Scientist: The target is protein TonB from Kingella: MKNIALIFAAALALSACRATPKECTPKDIRPPKELHRPSLQYPSASQDVGDEGIVTLRFIVQPDGSVSDIQIARSSGHRRLDAAAQRNLRDTKFQPATCHGKPIAMRMHYSFTFELTDDS

The starting minibinder is: MRYLLVPEDFPKNGDVIAIEVDKDVAIELLKNLGFKDLVKEDDTYYAYDKNGNKYEIKPVEVQ

In silico complex, binder last:
């Protein structure tokens, strides 16, 4: 009545649930594809002064195809052009990257070219 | 080291789009797109498709 025997014997013979998802190797990855991109709007103030350039944005295509974490990787040299590119990319829709057909997030870069071809 | 791929199938309208991936992923994506060996010249990488066409691949190191 006085002896307390603490039994630490773990008789848990468990097959711990090893949910082993399919391993994603580089061979199984498919890159994202652009589904829809709205027309790039050239800011009127930038047209008026003849500003041109190339904006490179760095961003993530999420598994649902949405764009997030937009950062400027290389500025056009014109803030208004850079902002127009960010707005355009934010509204762009992608088919996400996949691994074994399952959507995954993938980081990407996109360059936007602002060029004036009209005689105005 | 990460690689910035510029596969021709992505820029359908003349814009440049690239994938920021690790080297081993970049190599496998290029193979899946039908490109062959990466060749480095003057800090620029090139790959060749099945027809021998040469494409510029821009590797970028990111933190």
């Amino acid at each position: 009545m006085k002896n307390i025997a603490l039994i630490f014997a773990a008789a848990l013979a468990l097959s711990a649930c090893r949910a082993t998802p399919k391993e994603c190797t580089p061979k199984d990855i498919r890159p994202p594809k652009e589904l829809h991109r709205p027309s790039l709007q050239y800011p009127s103030a930038s047209q008026d002064v003849g500003d041109e350039g190339i904006v490179t944005l760095r961003f993530i295509v999420q598994p649902d195809g949405s764009v997030s974490d937009i950062q400027i990787a290389r500025s056009s040299g014109h803030r208004r052009l850079d902002a127009a590119a960010q707005r355009n990319l934010r509204d762009t829709k992608f088919q996400p990257a996949t691994c074994h057909g399952k959507p995954i997030a993938m980081r990407m870069h996109y360059s936007f070219t602002f060029e004036l071809t009209d005689d105005s | 080291m990460r690689y910035l791929l510029v596969p021709e199938d992505f820029p359908k309208n003349g814009d440049v789009i690239a994938i920021e991936v690790d080297k081993d992923v970049a190599i496998e994506l290029l193979k899946n797109l039908g490109f062959k060996d990466l060749v480095k010249e003057d800090d620029t990488y090139y790959a060749y498709d099945k027809n021998g066409n040469k494409y510029e691949i821009k590797p970028v190191e990111v933190q």

Every structure and binding effect here is computed, not measured.

The first trial mutates the binder with I19->P + Y45->I, in its second and fourth strands. What do the old residues touch?

Colleague: That is unclear, because the starting design has no reliable placement. The pair ranks better in the prediction and becomes the working design. P19 rests against target M108, while I45 makes no consistent contact. Proline may offer methionine a rigid, nonpolar surface, but neither mutation is tested alone.

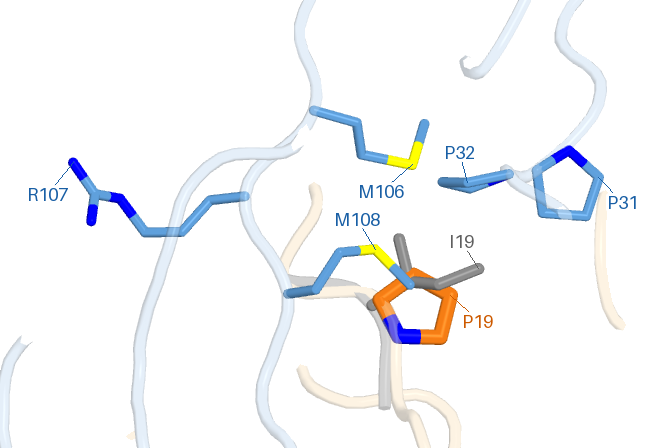
I19->P near target M106, R107 and M108, with the old side chain gray, the new orange and target residues blue. Only one of the repeated predictions is pictured each time, with dashes for its possible hydrogen bonds; the discussion ignores those that don't recur across predictions.

Scientist: Next is V25->A + E28->D, in the binder's helix. V25 lies against target P26 and I29, and E28 against P26 and K27.

Colleague: Predicted affinity is far lower, and the placement becomes uncertain. Both side chains shorten, so they may no longer reach that patch.

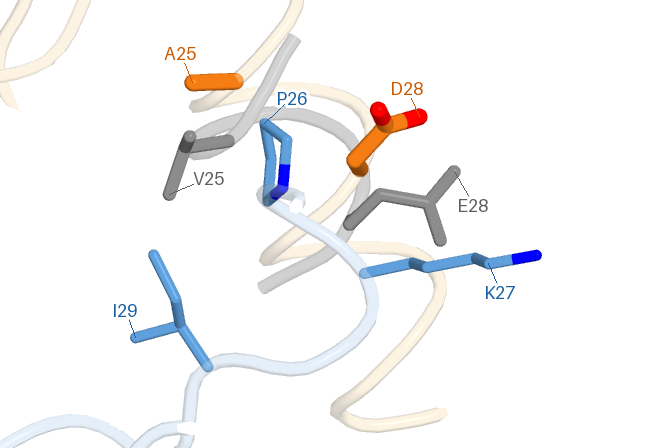
V25->A + E28->D beside target P26, K27 and I29.

Scientist: What about D15->P + I17->T + A18->L? Loop residue D15 salt-bridges target R37, touches Y110 and bonds to S111's backbone. In the strand, I17 contacts target F94, M108 and Y110, and A18 pairs backbones with H109.

Colleague: That comes out behind in the prediction, with no dependable pose. Proline lacks a backbone NH and threonine is less hydrophobic, so either strand pairing or packing could suffer.

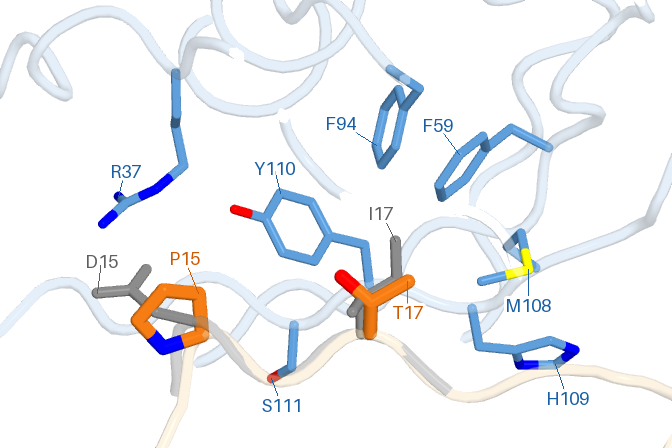
D15->P + I17->T near target R37, F94, M108 and Y110.

Scientist: And D15->F + A18->N, at those same contacts with target R37 and H109?

Colleague: A large predicted loss, leaving the binding mode unresolved. Phenylalanine cannot form the salt bridge and asparagine suits strands poorly; either might contribute.

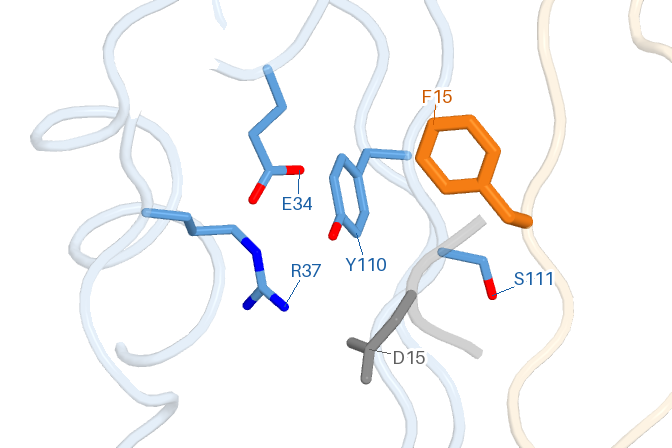
D15->F overlaid on the working design's pose, near target R37 and Y110.

Scientist: Take G14->A + I17->Q + E28->R. Loop residue G14 hydrogen-bonds through its backbone to target T113, I17 sits among hydrophobic side chains, and E28 touches target P26 and K27.

Colleague: It is computed to be strongly unfavorable, and no clear pose emerges. Plausibly, alanine restricts the loop, glutamine brings polarity into a greasy site, or arginine repels target K27.

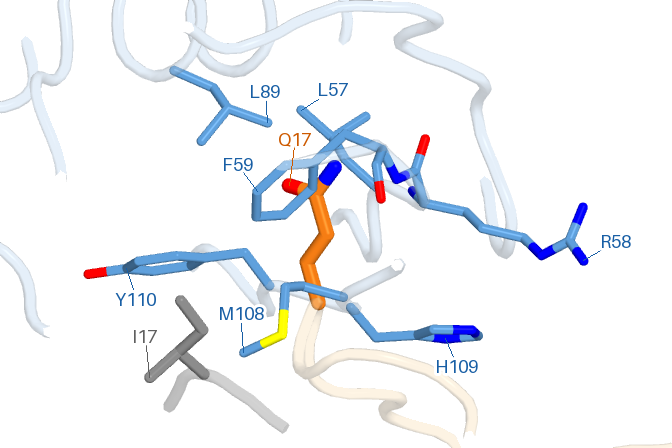
I17->Q overlaid on the working design's pose, near target F59, M108 and Y110.

Scientist: How does L4->V fare alone? L4, in the first strand, leans on target H109.

Colleague: It ranks far worse, and the model cannot place it reliably. Valine may be too short to cover the histidine ring.

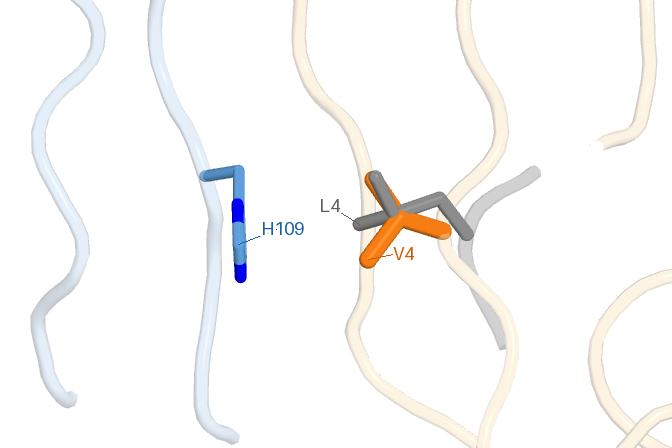
L4->V beside target H109.

Scientist: Now P11->W + E20->A + L29->V. Loop residue P11 touches target I54 and bonds to S111, and helix residue L29 touches target P31. Strand residue E20 salt-bridges target R58, pairs backbones with R107 and hydrogen-bonds to H109.

Colleague: Predicted affinity is much lower, with the docking uncertain. Alanine gives up E20's side-chain interactions, though tryptophan's bulk or valine's shorter reach could also matter.

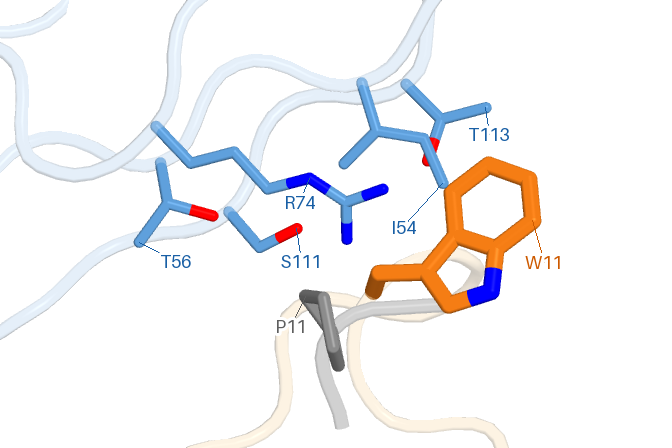
P11->W overlaid on the working design's pose, near target I54 and S111.

Scientist: What of D15->S + A18->E, where the old residues engage target R37, S111 and H109?

Colleague: The pair is computed to be unfavorable and has no settled pose. Serine drops the charge facing R37, but glutamate's share is unknown.

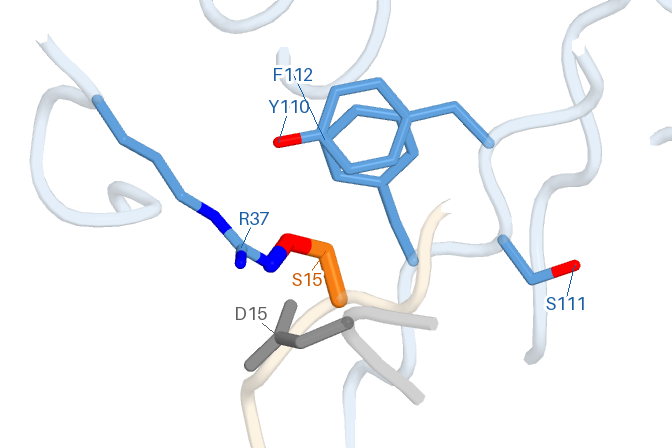
D15->S near target R37, Y110 and S111.

Scientist: L4->H changes the leucine against target H109.

Colleague: That comes out far behind in the prediction, without a trustworthy placement. Together with valine, it suggests this position needs both leucine's reach and its nonpolar character.

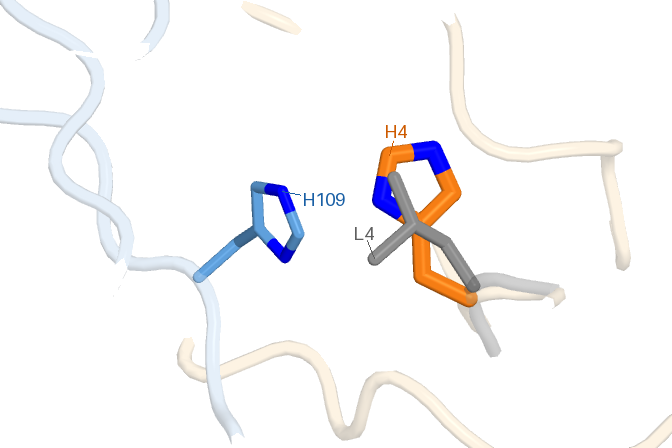
L4->H beside target H109.

Scientist: Consider D15->K + V16->K. D15 holds the salt bridge to target R37, and strand residue V16 pairs backbones with target S111.

Colleague: Predicted affinity is essentially unchanged, and the working design stays. K15 only grazes target Y110, K16 grazes H109 and Y110, and binder F10 gains contact with H109. The salt bridge thus seems dispensable in this combination, although the contacts don't explain why.

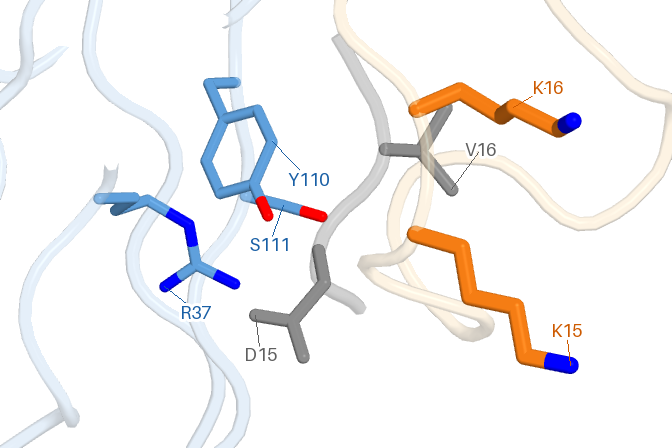
D15->K + V16->K near target R37, Y110 and S111.

Scientist: Then D24->A + V25->K? Both helix residues touch target P26, and V25 also meets I29.

Colleague: It ranks much worse, and the pose is no longer dependable. A long, charged lysine may suit that nonpolar patch badly, though D24's loss could contribute.

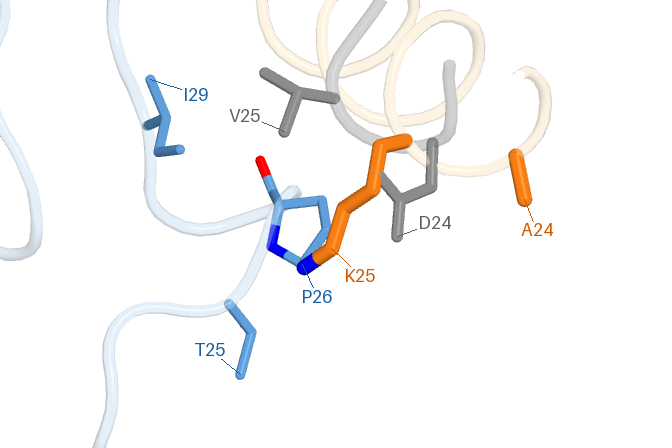
D24->A + V25->K overlaid on the working design's pose, near target P26 and I29.

Scientist: Next, V16->L + D24->G + N32->L. V16 pairs with target S111, D24 touches P26, and helix residue N32 brushes target I29 and R30.

Colleague: The predicted loss is large, with no convincing placement. Glycine may loosen the helix, and leucine favors strands less than valine does.

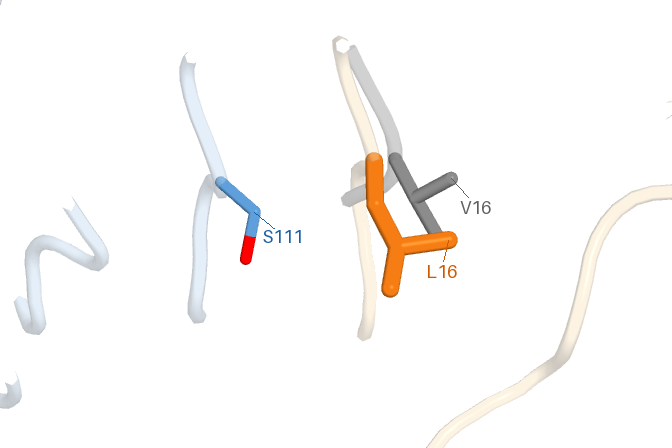
V16->L beside target S111.

Scientist: How about E20->D + V25->A + V60->L? E20 engages target R58, R107 and H109, V25 meets P26 and I29, and loop residue V60 skims target H109.

Colleague: It is computed to be very unfavorable, and its position is doubtful. Aspartate keeps the charge but may fall short of R58. However, V25->A also appeared in an earlier losing pair.

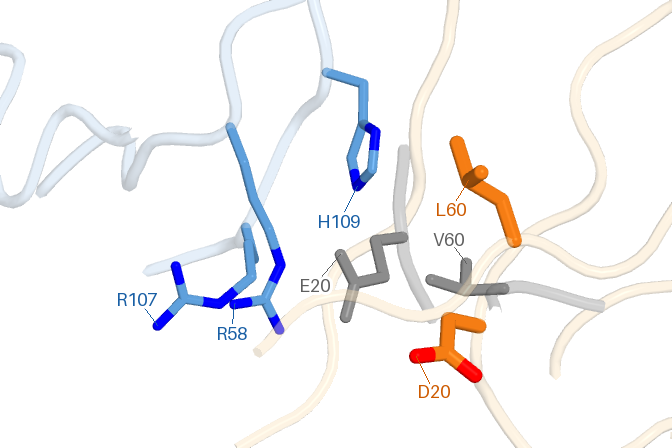
E20->D + V60->L overlaid on the working design's pose, near target R58, R107 and H109.

Scientist: And F10->E + P19->K + D24->E? Loop residue F10 rests on target S111, P19 on M108, and D24 on P26.

Colleague: This comes out well behind in the prediction, lacking a defined pose. Charges replace two nonpolar side chains, which probably costs packing.

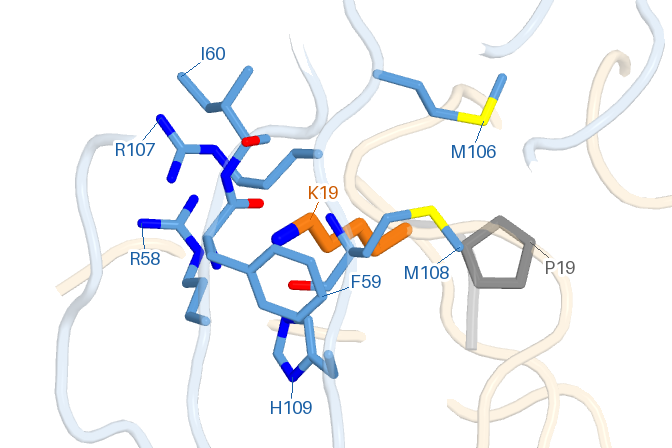
P19->K overlaid on the working design's pose, near target M106, R107 and M108.

Scientist: Now E20->T + D24->G + V25->L, changing the partner of target R58 and two residues against target P26.

Colleague: Predicted affinity is far lower, and the binder finds no reliable position. Threonine cannot form the salt bridge, but E20 has only changed alongside other residues, so its importance remains an inference.

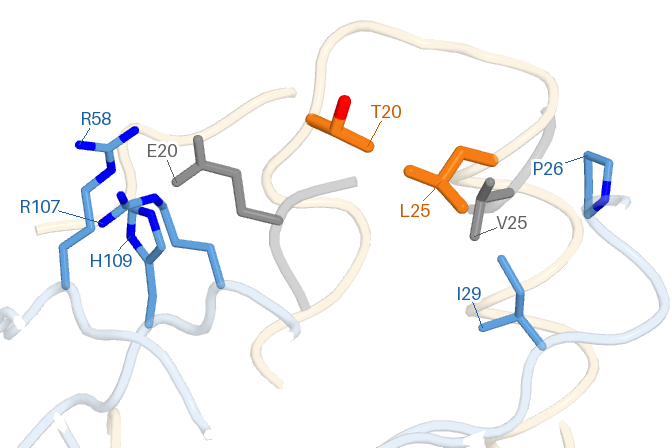
E20->T + V25->L overlaid on the working design's pose, near target P26, I29 and R58.

Scientist: What does D15->M do alone, replacing the aspartate that contacts target R37, Y110 and S111?

Colleague: It ranks worse, with an uncertain placement. Aspartate therefore seems useful, perhaps through its salt bridge, although the lysine pair managed without it.

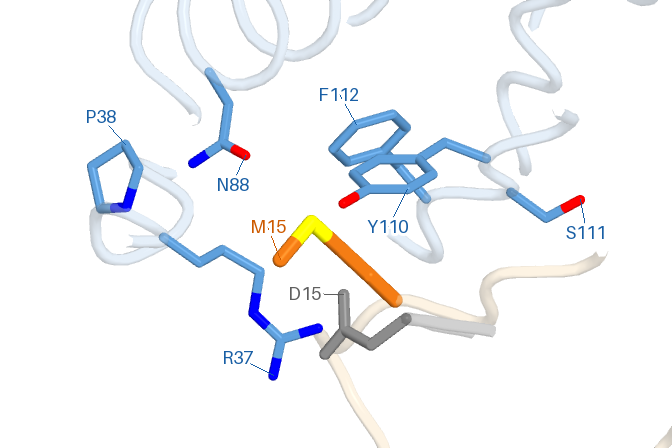
D15->M near target R37, Y110 and S111.

Scientist: And I17->L alone, against target F94, M108 and Y110?

Colleague: That is a predicted gain, and it joins the working design. L17 keeps those contacts and adds target F59. Leucine stays hydrophobic, unlike threonine or glutamine, and its branching farther from the backbone probably fills the site better.

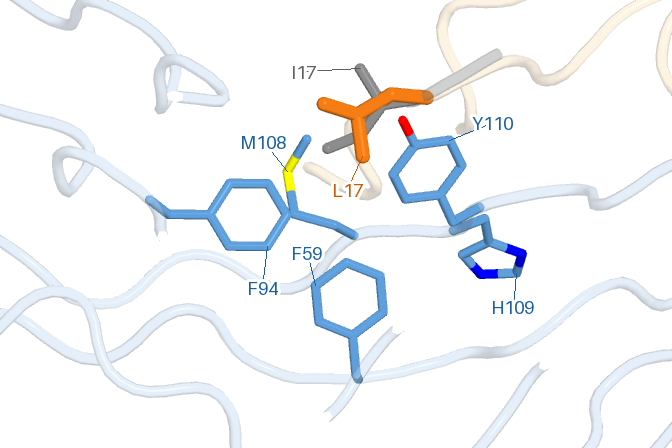
I17->L among target F59, F94, M108 and Y110.

Scientist: From there, V16->L + V25->F. V16 hydrogen-bonds to target S111 through its backbone, and V25 touches P26 and I29.

Colleague: The pair ranks far worse and cannot be placed with confidence. Phenylalanine may crowd the patch, though V16->L has now featured in two losses.

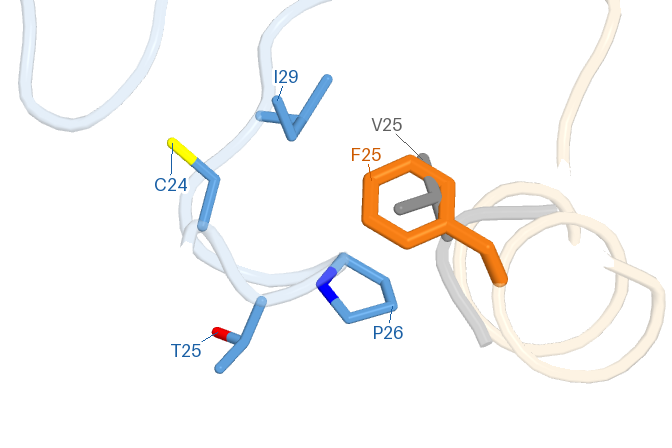
V25->F beside target P26 and I29.

Scientist: What about V16->T + V25->T + N32->R? The valines have those same contacts, and N32 lightly touches target K27, I29 and R30.

Colleague: It comes out ahead in the prediction and is carried forward. T16 keeps the bonds to target S111. T25 retains I29, but both it and binder D24 lose contact with P26. R32 hydrogen-bonds to the backbone of target P26, K27 and I29, despite the like charge of nearby R30. Threonine preserves valine's shape, and arginine's new bonds may supply the gain, but no mutation is isolated.

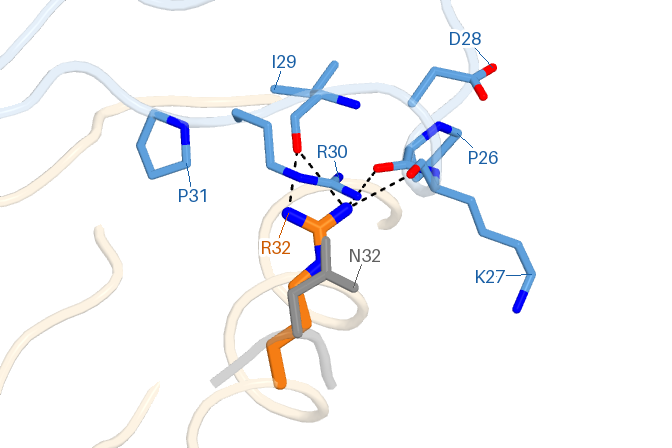
N32->R near target P26, K27, I29 and R30.

Scientist: Which design is best overall?

Colleague: That one, with a confident modelled interface and far higher predicted affinity than the start. It carries I19->P + Y45->I + I17->L + V16->T + V25->T + N32->R: MRYLLVPEDFPKNGDTLAPEVDKDTAIELLKRLGFKDLVKEDDTIYAYDKNGNKYEIKPVEVQ

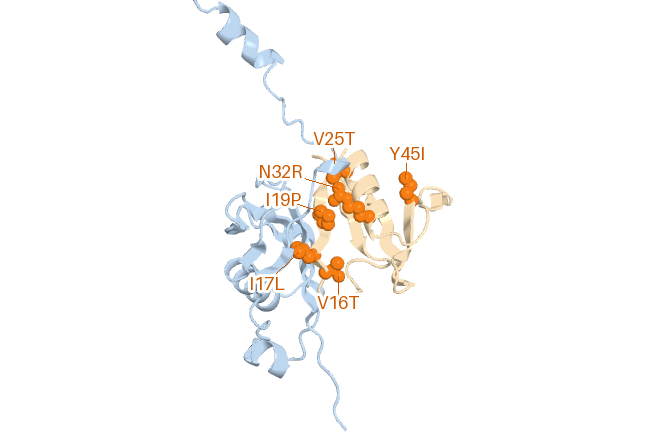
The final complex, with the target pale blue, the binder pale orange and mutated side chains as orange spheres.

Scientist: So what does this target want from a binder?

Colleague: The predictions favor a strand whose backbone, at binder positions 16, 18 and 20, pairs with target S111, H109 and R107. Along it, they favor leucine at 17 against target F59, F94, M108 and Y110, with nonpolar P19 and V21 on target M108 and M106. Binder L4 covers target H109 and P11 meets I54, while acidic D15 and E20 face target R37 and R58.

In the helix, they favor a compact, branched residue at 25 against target I29, E28 against P26 and K27, and an arginine at 32 reaching the target's backbone.

They argue against valine or histidine at 4 and methionine at 15. Less certainly, because these came in combinations, avoid polar residues at 17, leucine at 16, shorter side chains at 20, and alanine or bulky residues at 25.